The target is MMINT_17970, an archaeal protein of the UPF0201 family. The site considered here spans several helices and their neighbouring loops, and mixes charged, polar and hydrophobic side chains.

The target sequence is: MIVTAECECHPTEEKEKVCQAMHNIFPEGEITGDEHLTLVCESGEKLRNLIWDTQIRDSARSVLLRGRTDDSIHFTLNKQAAFMGKISFQDEHSALGNISVVIRDDNIDEVIDYLAESTIKEEDE

The starting design, an 86-residue helical minibinder, is: MTKKEKYEKLLKEGMQLMDFEEAIKLLKEFTDEEILDILEEVKDMLRKILEEDIDDEEEIEKELEKHSAEAEAAVEEVLKERRANQ

Predicted starting complex, target first:
Amino acid sequence: MIVTAECECHPTEEKEKVCQAMHNIFPEGEITGDEHLTLVCESGEKLRNLIWDTQIRDSARSVLLRGRTDDSIHFTLNKQAAFMGKISFQDEHSALGNISVVIRDDNIDEVIDYLAESTIKEEDE
Amino acid sequence: MTKKEKYEKLLKEGMQLMDFEEAIKLLKEFTDEEILDILEEVKDMLRKILEEDIDDEEEIEKELEKHSAEAEAAVEEVLKERRANQ
């Protein structure tokens, strides 16, 4: 999978803090830019761990599915929550200080399952 | 920027991500009462985020104090300066 995250660093914000918010979610990501920050990485492991450890998989899955295309997902994260090391999915209509994330993969449904497998088990015996 | 735009900027950026001196500069455009209201709104926003993840009220308060400390320090610096100039 290829992760691309974008975040604005407003003139009144401290760039190191905004970068830390992005790295709290994607610690292996390479960040470039100044006022418009772009992170690229190939791993969603930290994101997965945060979603699973906070027991929000069903809520996260719903968000990921809303932003799904044939080979990608798009969602936003609250930037202030990310700075605290937390996952909070923001609606794009009310996104105050957010991180925009696109994850692309040929098998995007496997990525969705990896990040946010449903806790509702199907009867498969 | 209008006063409303400055207010929204403080809330939109959450003060915790702001450069400390820039936060102080913006806060000086407001009255003491308005500054305290702004601080409480920022803390309410942070609390709502923490409540999505944490059930224990004592842990929520500890995390809130940790993450609001810089915003509280900026507010205290402005109010302290105003008291010194009376």
């Amino acid at each position: 999978m290829i992760v691309t995250a974008e975040c604005e660093c407003h003139p009144t914000e401290e760039k190191e803090k905004v970068c830390q918010a992005m790295h709290n979610i994607f610690p292996e990501g390479e960040i470039t830019g100044d006022e418009h920050l772009t992170l690229v990485c190939e791993s969603g492991e930290k994101l997965r761990n945060l979603i699973w450890d906070t027991q929000i998989r069903d809520s996260a899955r719903s968000v990921l599915l809303r932003g799904r295309t044939d080979d990608s997902i798009h969602f936003t994260l609250n930037k202030q929550a990310a700075f605290m090391g937390k996952i909070s999915f923001q609606d794009e209509h009310s996104a105050l200080g957010n991180i925009s994330v696109v994850i692309r993969d040929d098998n995007i449904d496997e990525v969705i399952d990896y990040l946010a497998e449903s806790t509702i088990k199907e009867e498969d015996e | 920027m209008t006063k409303k735009e400055k207010y929204e900027k403080l809330l939109k950026e959450g003060m915790q991500l702001m450069d400390f001196e820039e936060a102080i500069k913006l806060l000086k455009e407001f009255t003491d009462e308005e500054i305290l209201d702004i601080l409480e709104e920022v803390k309410d926003m942070l609390r709502k985020i923490l409540e999505e993840d944490i059930d224990d009220e004592e842990e929520i308060e500890k995390e809130l104090e940790k993450h609001s400390a810089e915003a509280e320090a900026a507010v205290e610096e402005v109010l302290k300066e105003r008291r010194a100039n009376q």

All structures and effects described here come from computational prediction, and none is measured.

The first mutant carries E52Q, in binder helix 3, where the glutamate hydrogen-bonds to target S88. Predicted binding is essentially unchanged, and the starting design remains the best so far. Glutamine makes the same bond, which suggests that this contact needs no charge.

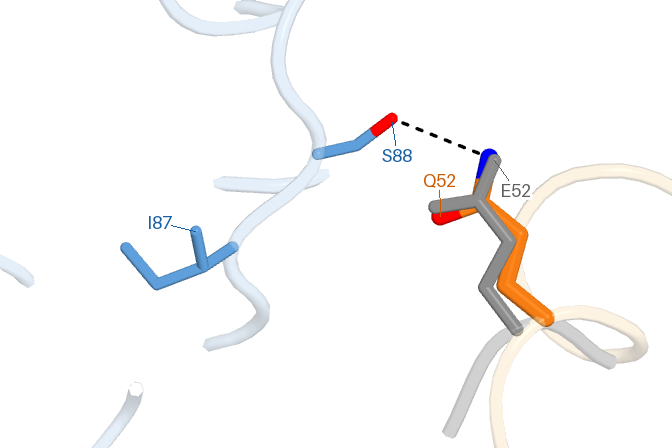
E52Q is shown beside target I87 and S88, with the old side chain gray, the new one orange and target residues blue. Only one of the repeated predictions is pictured each time, with dashes for its possible hydrogen bonds; some don't hold up in repeat predictions, and the text doesn't count them.

L17Q alters the loop after binder helix 1. The leucine rests against target K17, K79, Q80 and F83, while its backbone pairs with that of target E14. The change is predicted to be harmless, but brings no gain and is not kept. Glutamine preserves the backbone bond and F83 contact, and its hydrogen bonds to target E13 and Q80 may compensate for lost packing.

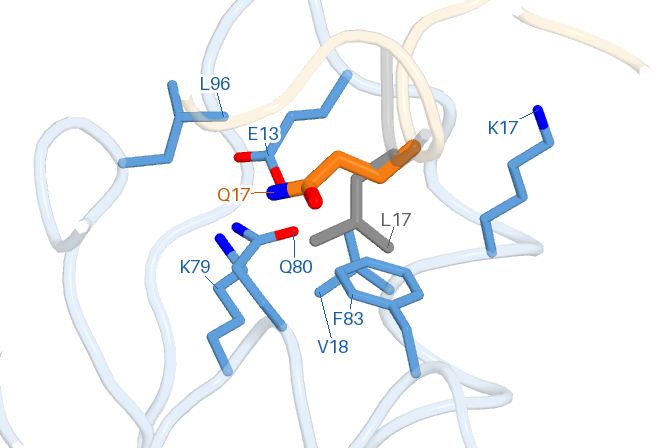
L17Q is shown among target E13, K17, K79, Q80 and F83.

In helix 4, H67M replaces a histidine that lies against target M84. This mutant is expected to be a much weaker binder and is set aside. It cannot be placed reliably on the target, so contacts offer no explanation, although the shape or polarity of the ring may matter.

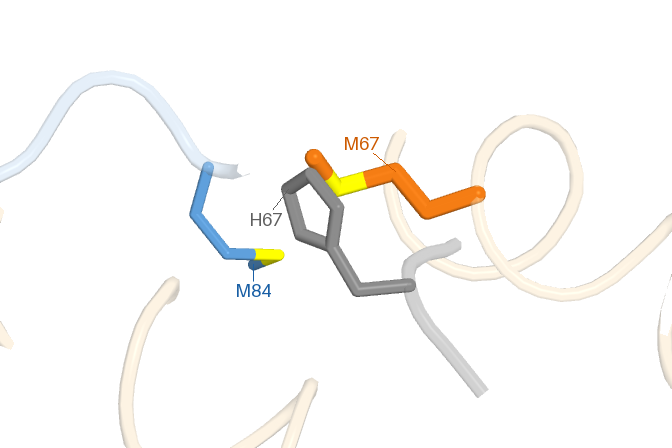
H67M is shown next to target M84.

L17K+E70D changes both the loop leucine beside target F83 and a helix 4 glutamate that forms a salt bridge with target K17. Predicted binding is far weaker, and no dependable complex emerges. The new lysine could be repelled by target K17 and K79, and the shorter aspartate could strain the bridge, but the two effects cannot be separated.

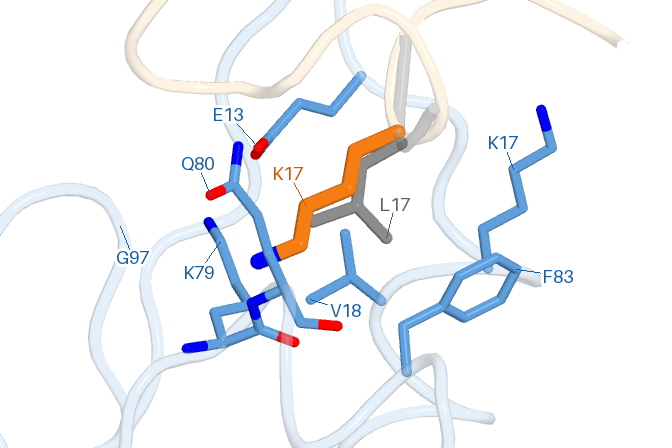
L17K is overlaid on the earlier design's pose, near target K17, K79, Q80 and F83.

L17W+H67M replaces the same leucine together with the histidine that meets target M84. The pair underperforms severely in silico, leaving its placement uncertain. Because H67M alone has a similar effect, little can be concluded about tryptophan.

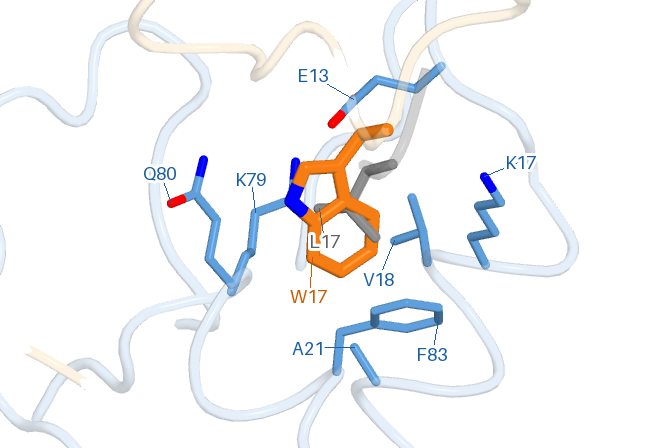
L17W is shown with target K17, V18, A21, K79 and F83.

K9Y+L17Y puts tyrosines in place of a helix 1 lysine touching target T12 and the leucine touching target F83. The mutant is predicted to bind more weakly and is dropped. Crowding at binder position 17 is plausible, though there is no trustworthy pose and either change could contribute.

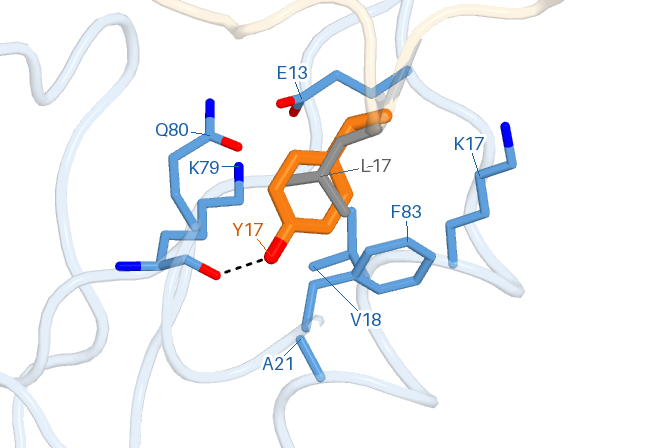
L17Y is shown near target K17, V18, A21, K79 and F83.

L17K+M18K changes that leucine and the adjacent methionine, whose backbone hydrogen-bonds to target K17. The combination is predicted to be very harmful, and its binding geometry is unresolved. Both mutants containing L17K fare badly, consistent with a cost for positive charge near the target's lysines, although neither isolates it.

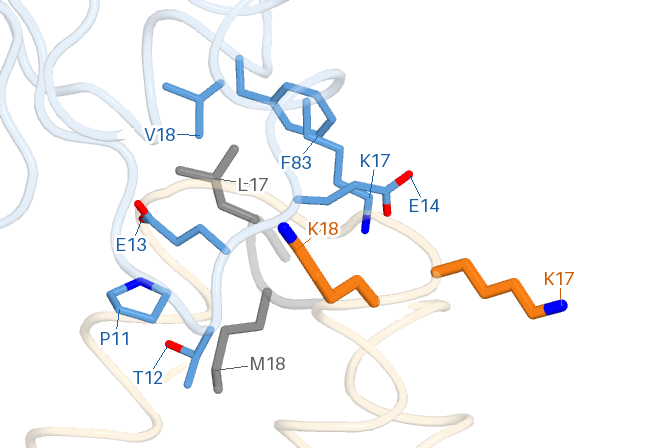
L17K+M18K is superimposed on the earlier design's pose, beside target T12, E13, E14 and K17.

D53W removes a helix 3 aspartate that forms a salt bridge with target K86. Predicted binding stays about the same, so the aspartate is retained. Tryptophan lies against target T54, K86 and I87 and hydrogen-bonds to the I87 backbone, apparently an even trade for the bridge.

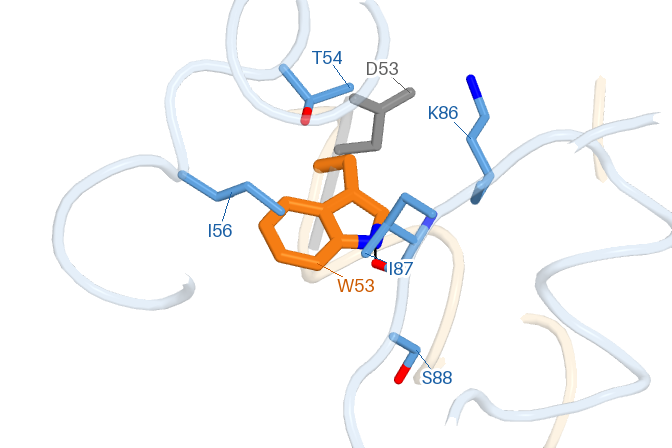
D53W is shown with target T54, K86 and I87.

One helical turn away, I49K replaces an isoleucine nestled against target A81, M84 and K86. A far weaker binder is expected. No reliable pose is available, but a likely cause is the introduction of charge into a largely nonpolar contact beside a target lysine.

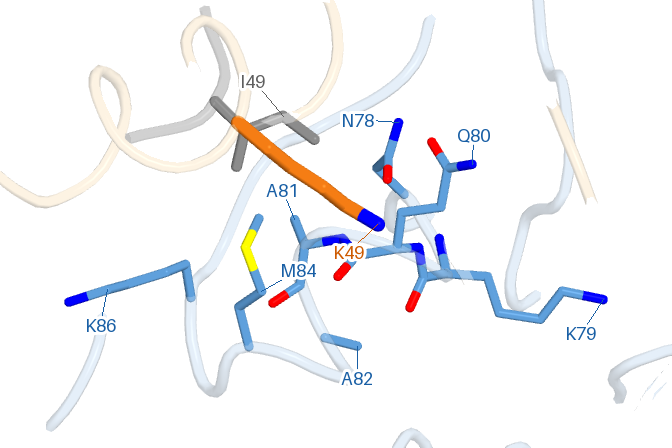
I49K is laid onto the earlier design's pose, facing target A81, M84 and K86.

Q16W enlarges a loop residue that touches target F83 and bonds through its backbone to target K17. The mutant underperforms the starting design in silico. Its contacts cannot be assigned with confidence, though the indole may be too large for the space.

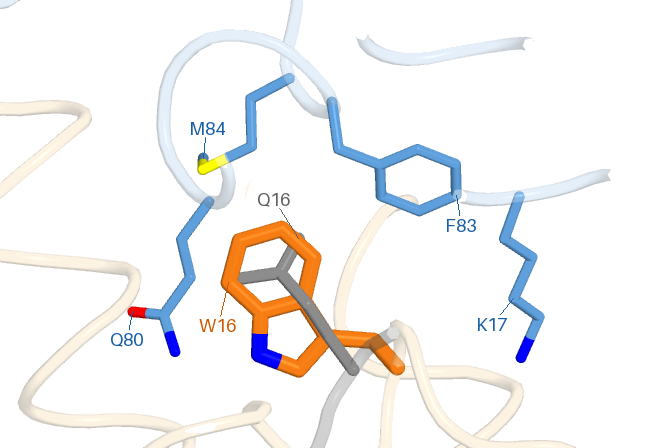
Q16W is shown beside target K17, Q80, F83 and M84.

K9F+L11I alters two helix 1 residues, the lysine on target T12 and a leucine that only grazes target Q80. Predicted binding hardly moves, and neither change is kept. Phenylalanine reaches target T12, A95 and L96, while isoleucine makes no lasting contact. Binder E13 loses its hydrogen bond to target T12 and binder L50 leaves target M84, perhaps cancelling any benefit.

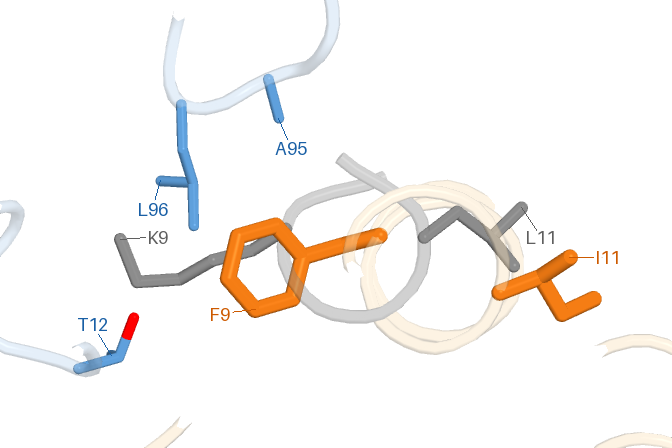
K9F+L11I is shown with target T12, A95 and L96.

M18Q replaces the loop methionine, which engages target K17 only through its backbone. This mutant is predicted to bind much more tightly and becomes the best design so far. Glutamine keeps the backbone bond and adds packing against target T12. Helix 1 contacts also shift: binder K9 and L10 meet target A95 and L96, respectively, and binder E13 loses both its bond to target T12 and its proximity to the like-charged target E13. A better match to this polar target loop and reduced repulsion may both contribute.

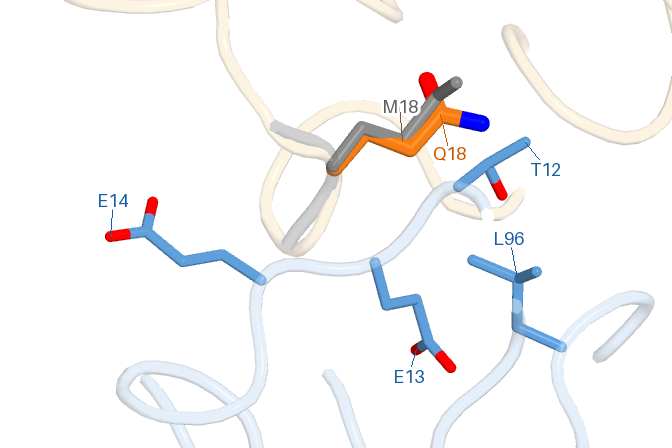
M18Q is shown near target T12, E13, E14 and L96.

With M18Q in place, Q16I changes the glutamine lying against target F83. Predicted binding is stronger, and this change is also carried forward. Isoleucine retains the backbone bond to target K17 and touches both Q80 and F83 on the target. A compact hydrophobic group probably suits this surface better than polar glutamine or bulky tryptophan.

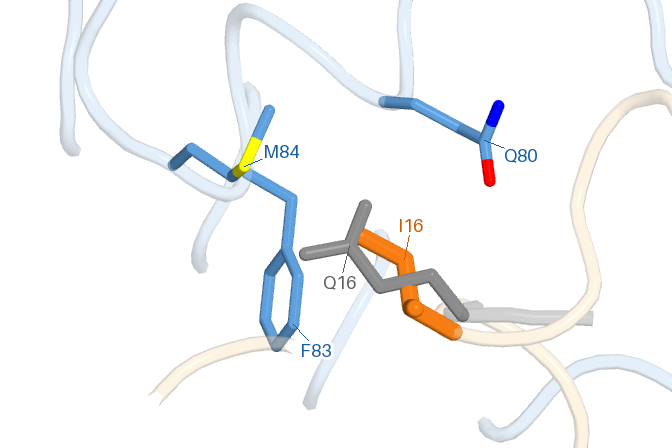
Q16I is shown against target Q80, F83 and M84.

H67T substitutes a small branched residue for the histidine on target M84. The mutant underperforms the best design so far in silico. Threonine still touches target M84, so the contacts do not readily explain the loss. Taken with H67M, the result suggests that histidine offers a fit that neither replacement reproduces.

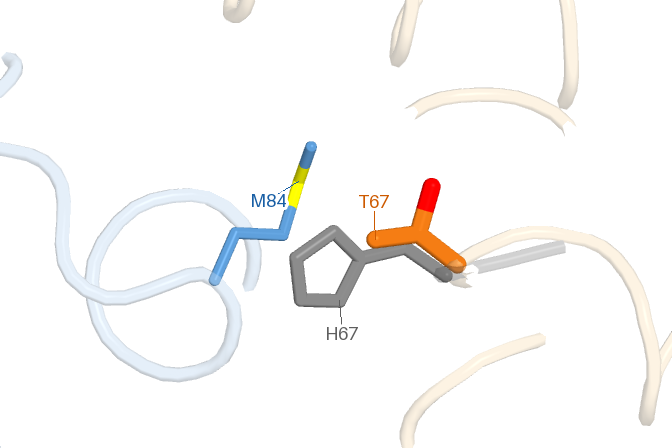
H67T is shown beside target M84.

I16A+E22S shortens the isoleucine on target Q80 and F83, along with a helix 2 glutamate on target T12. Together the changes are predicted to be very harmful, and both are discarded. Serine still touches target T12, whereas alanine retains target Q80 but loses F83. That missing hydrophobic contact is a likely cause, although a contribution from E22S cannot be excluded.

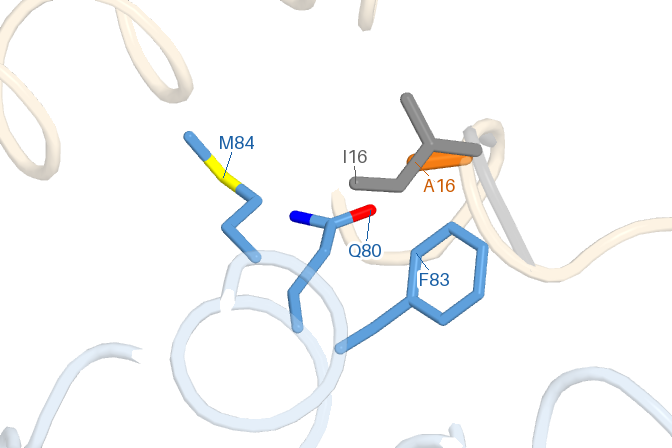
I16A is shown with target Q80, F83 and M84.

E22K+D53N replaces two acidic residues: the glutamate on target T12 and the aspartate that now hydrogen-bonds to target T54 as well as pairing with target K86. The mutant is expected to be a stronger binder and becomes the best design so far. Both new residues keep their packing partners and hydrogen-bond to the target backbone, lysine at P11 and asparagine at I87. The backbone of binder M15 also gains a bond to target Q80. These bonds, and less negative charge near the acidic target loop, may outweigh the lost salt bridge, but neither change can be credited alone.

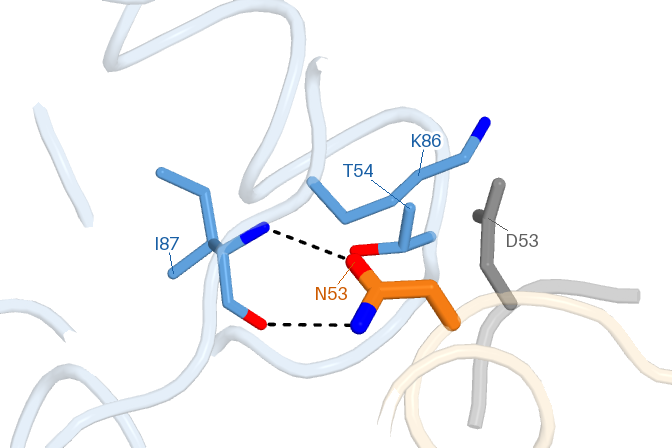
D53N is shown beside target T54, K86 and I87.

L17Y, now made on its own, replaces the leucine enclosed by target E13, K17, K79, Q80 and F83. Predicted binding is much weaker, so leucine stays. Tyrosine reaches target V18 and A21 and bonds to the backbone of target K79, but binder M15 loses its bond to target Q80 and binder I16 loses contact with target M84. The larger ring seems to gain its contacts by unseating the surrounding loop.

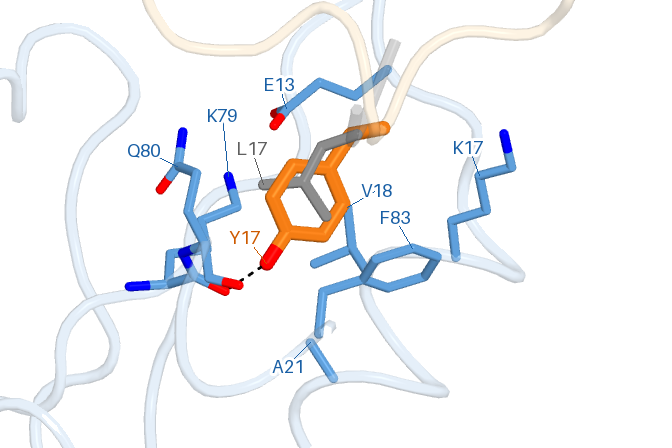
L17Y is shown among target K17, V18, A21, K79, Q80 and F83.

The best design overall is Q16I+M18Q+E22K+D53N. Its interface is modelled with confidence, and it is predicted to bind far more tightly than the starting design.

Its sequence is: MTKKEKYEKLLKEGMILQDFEKAIKLLKEFTDEEILDILEEVKDMLRKILEENIDDEEEIEKELEKHSAEAEAAVEEVLKERRANQ

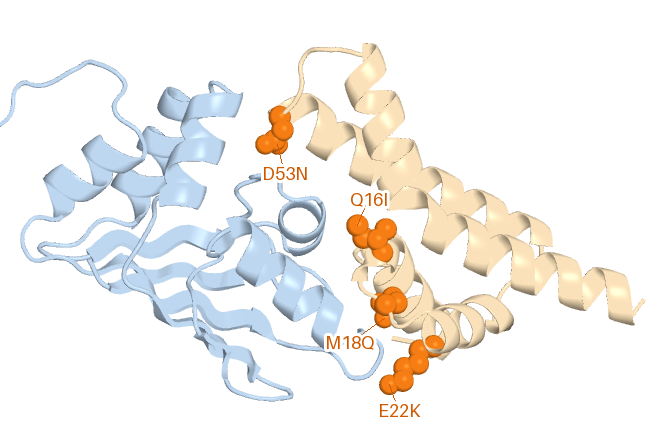
The final complex is shown with the target pale blue, the binder pale orange and the side chains that differ from the start as orange spheres.

For this target, the predictions favor a binder loop at positions 15 to 19 whose backbone bonds to target T12, E14, K17 and Q80. Within that loop they favor a compact hydrophobic residue at 16, a medium-sized uncharged one such as leucine or glutamine at 17, and glutamine over methionine at 18. A second patch surrounds target M84 with the binder's hydrophobic L46, I49 and L50 and its H67. Polar contacts complete the interface: binder E70 pairs with target K17, position 52 accepts an acid or an amide, and binder K22 and N53, favored as a pair, bond to the target backbone. The predictions argue against large aromatic residues at 16 or 17, lysine at 49, and methionine or threonine at 67. Less certainly, since they appear only in double mutants, lysine at 17 and alanine at 16 are also best avoided.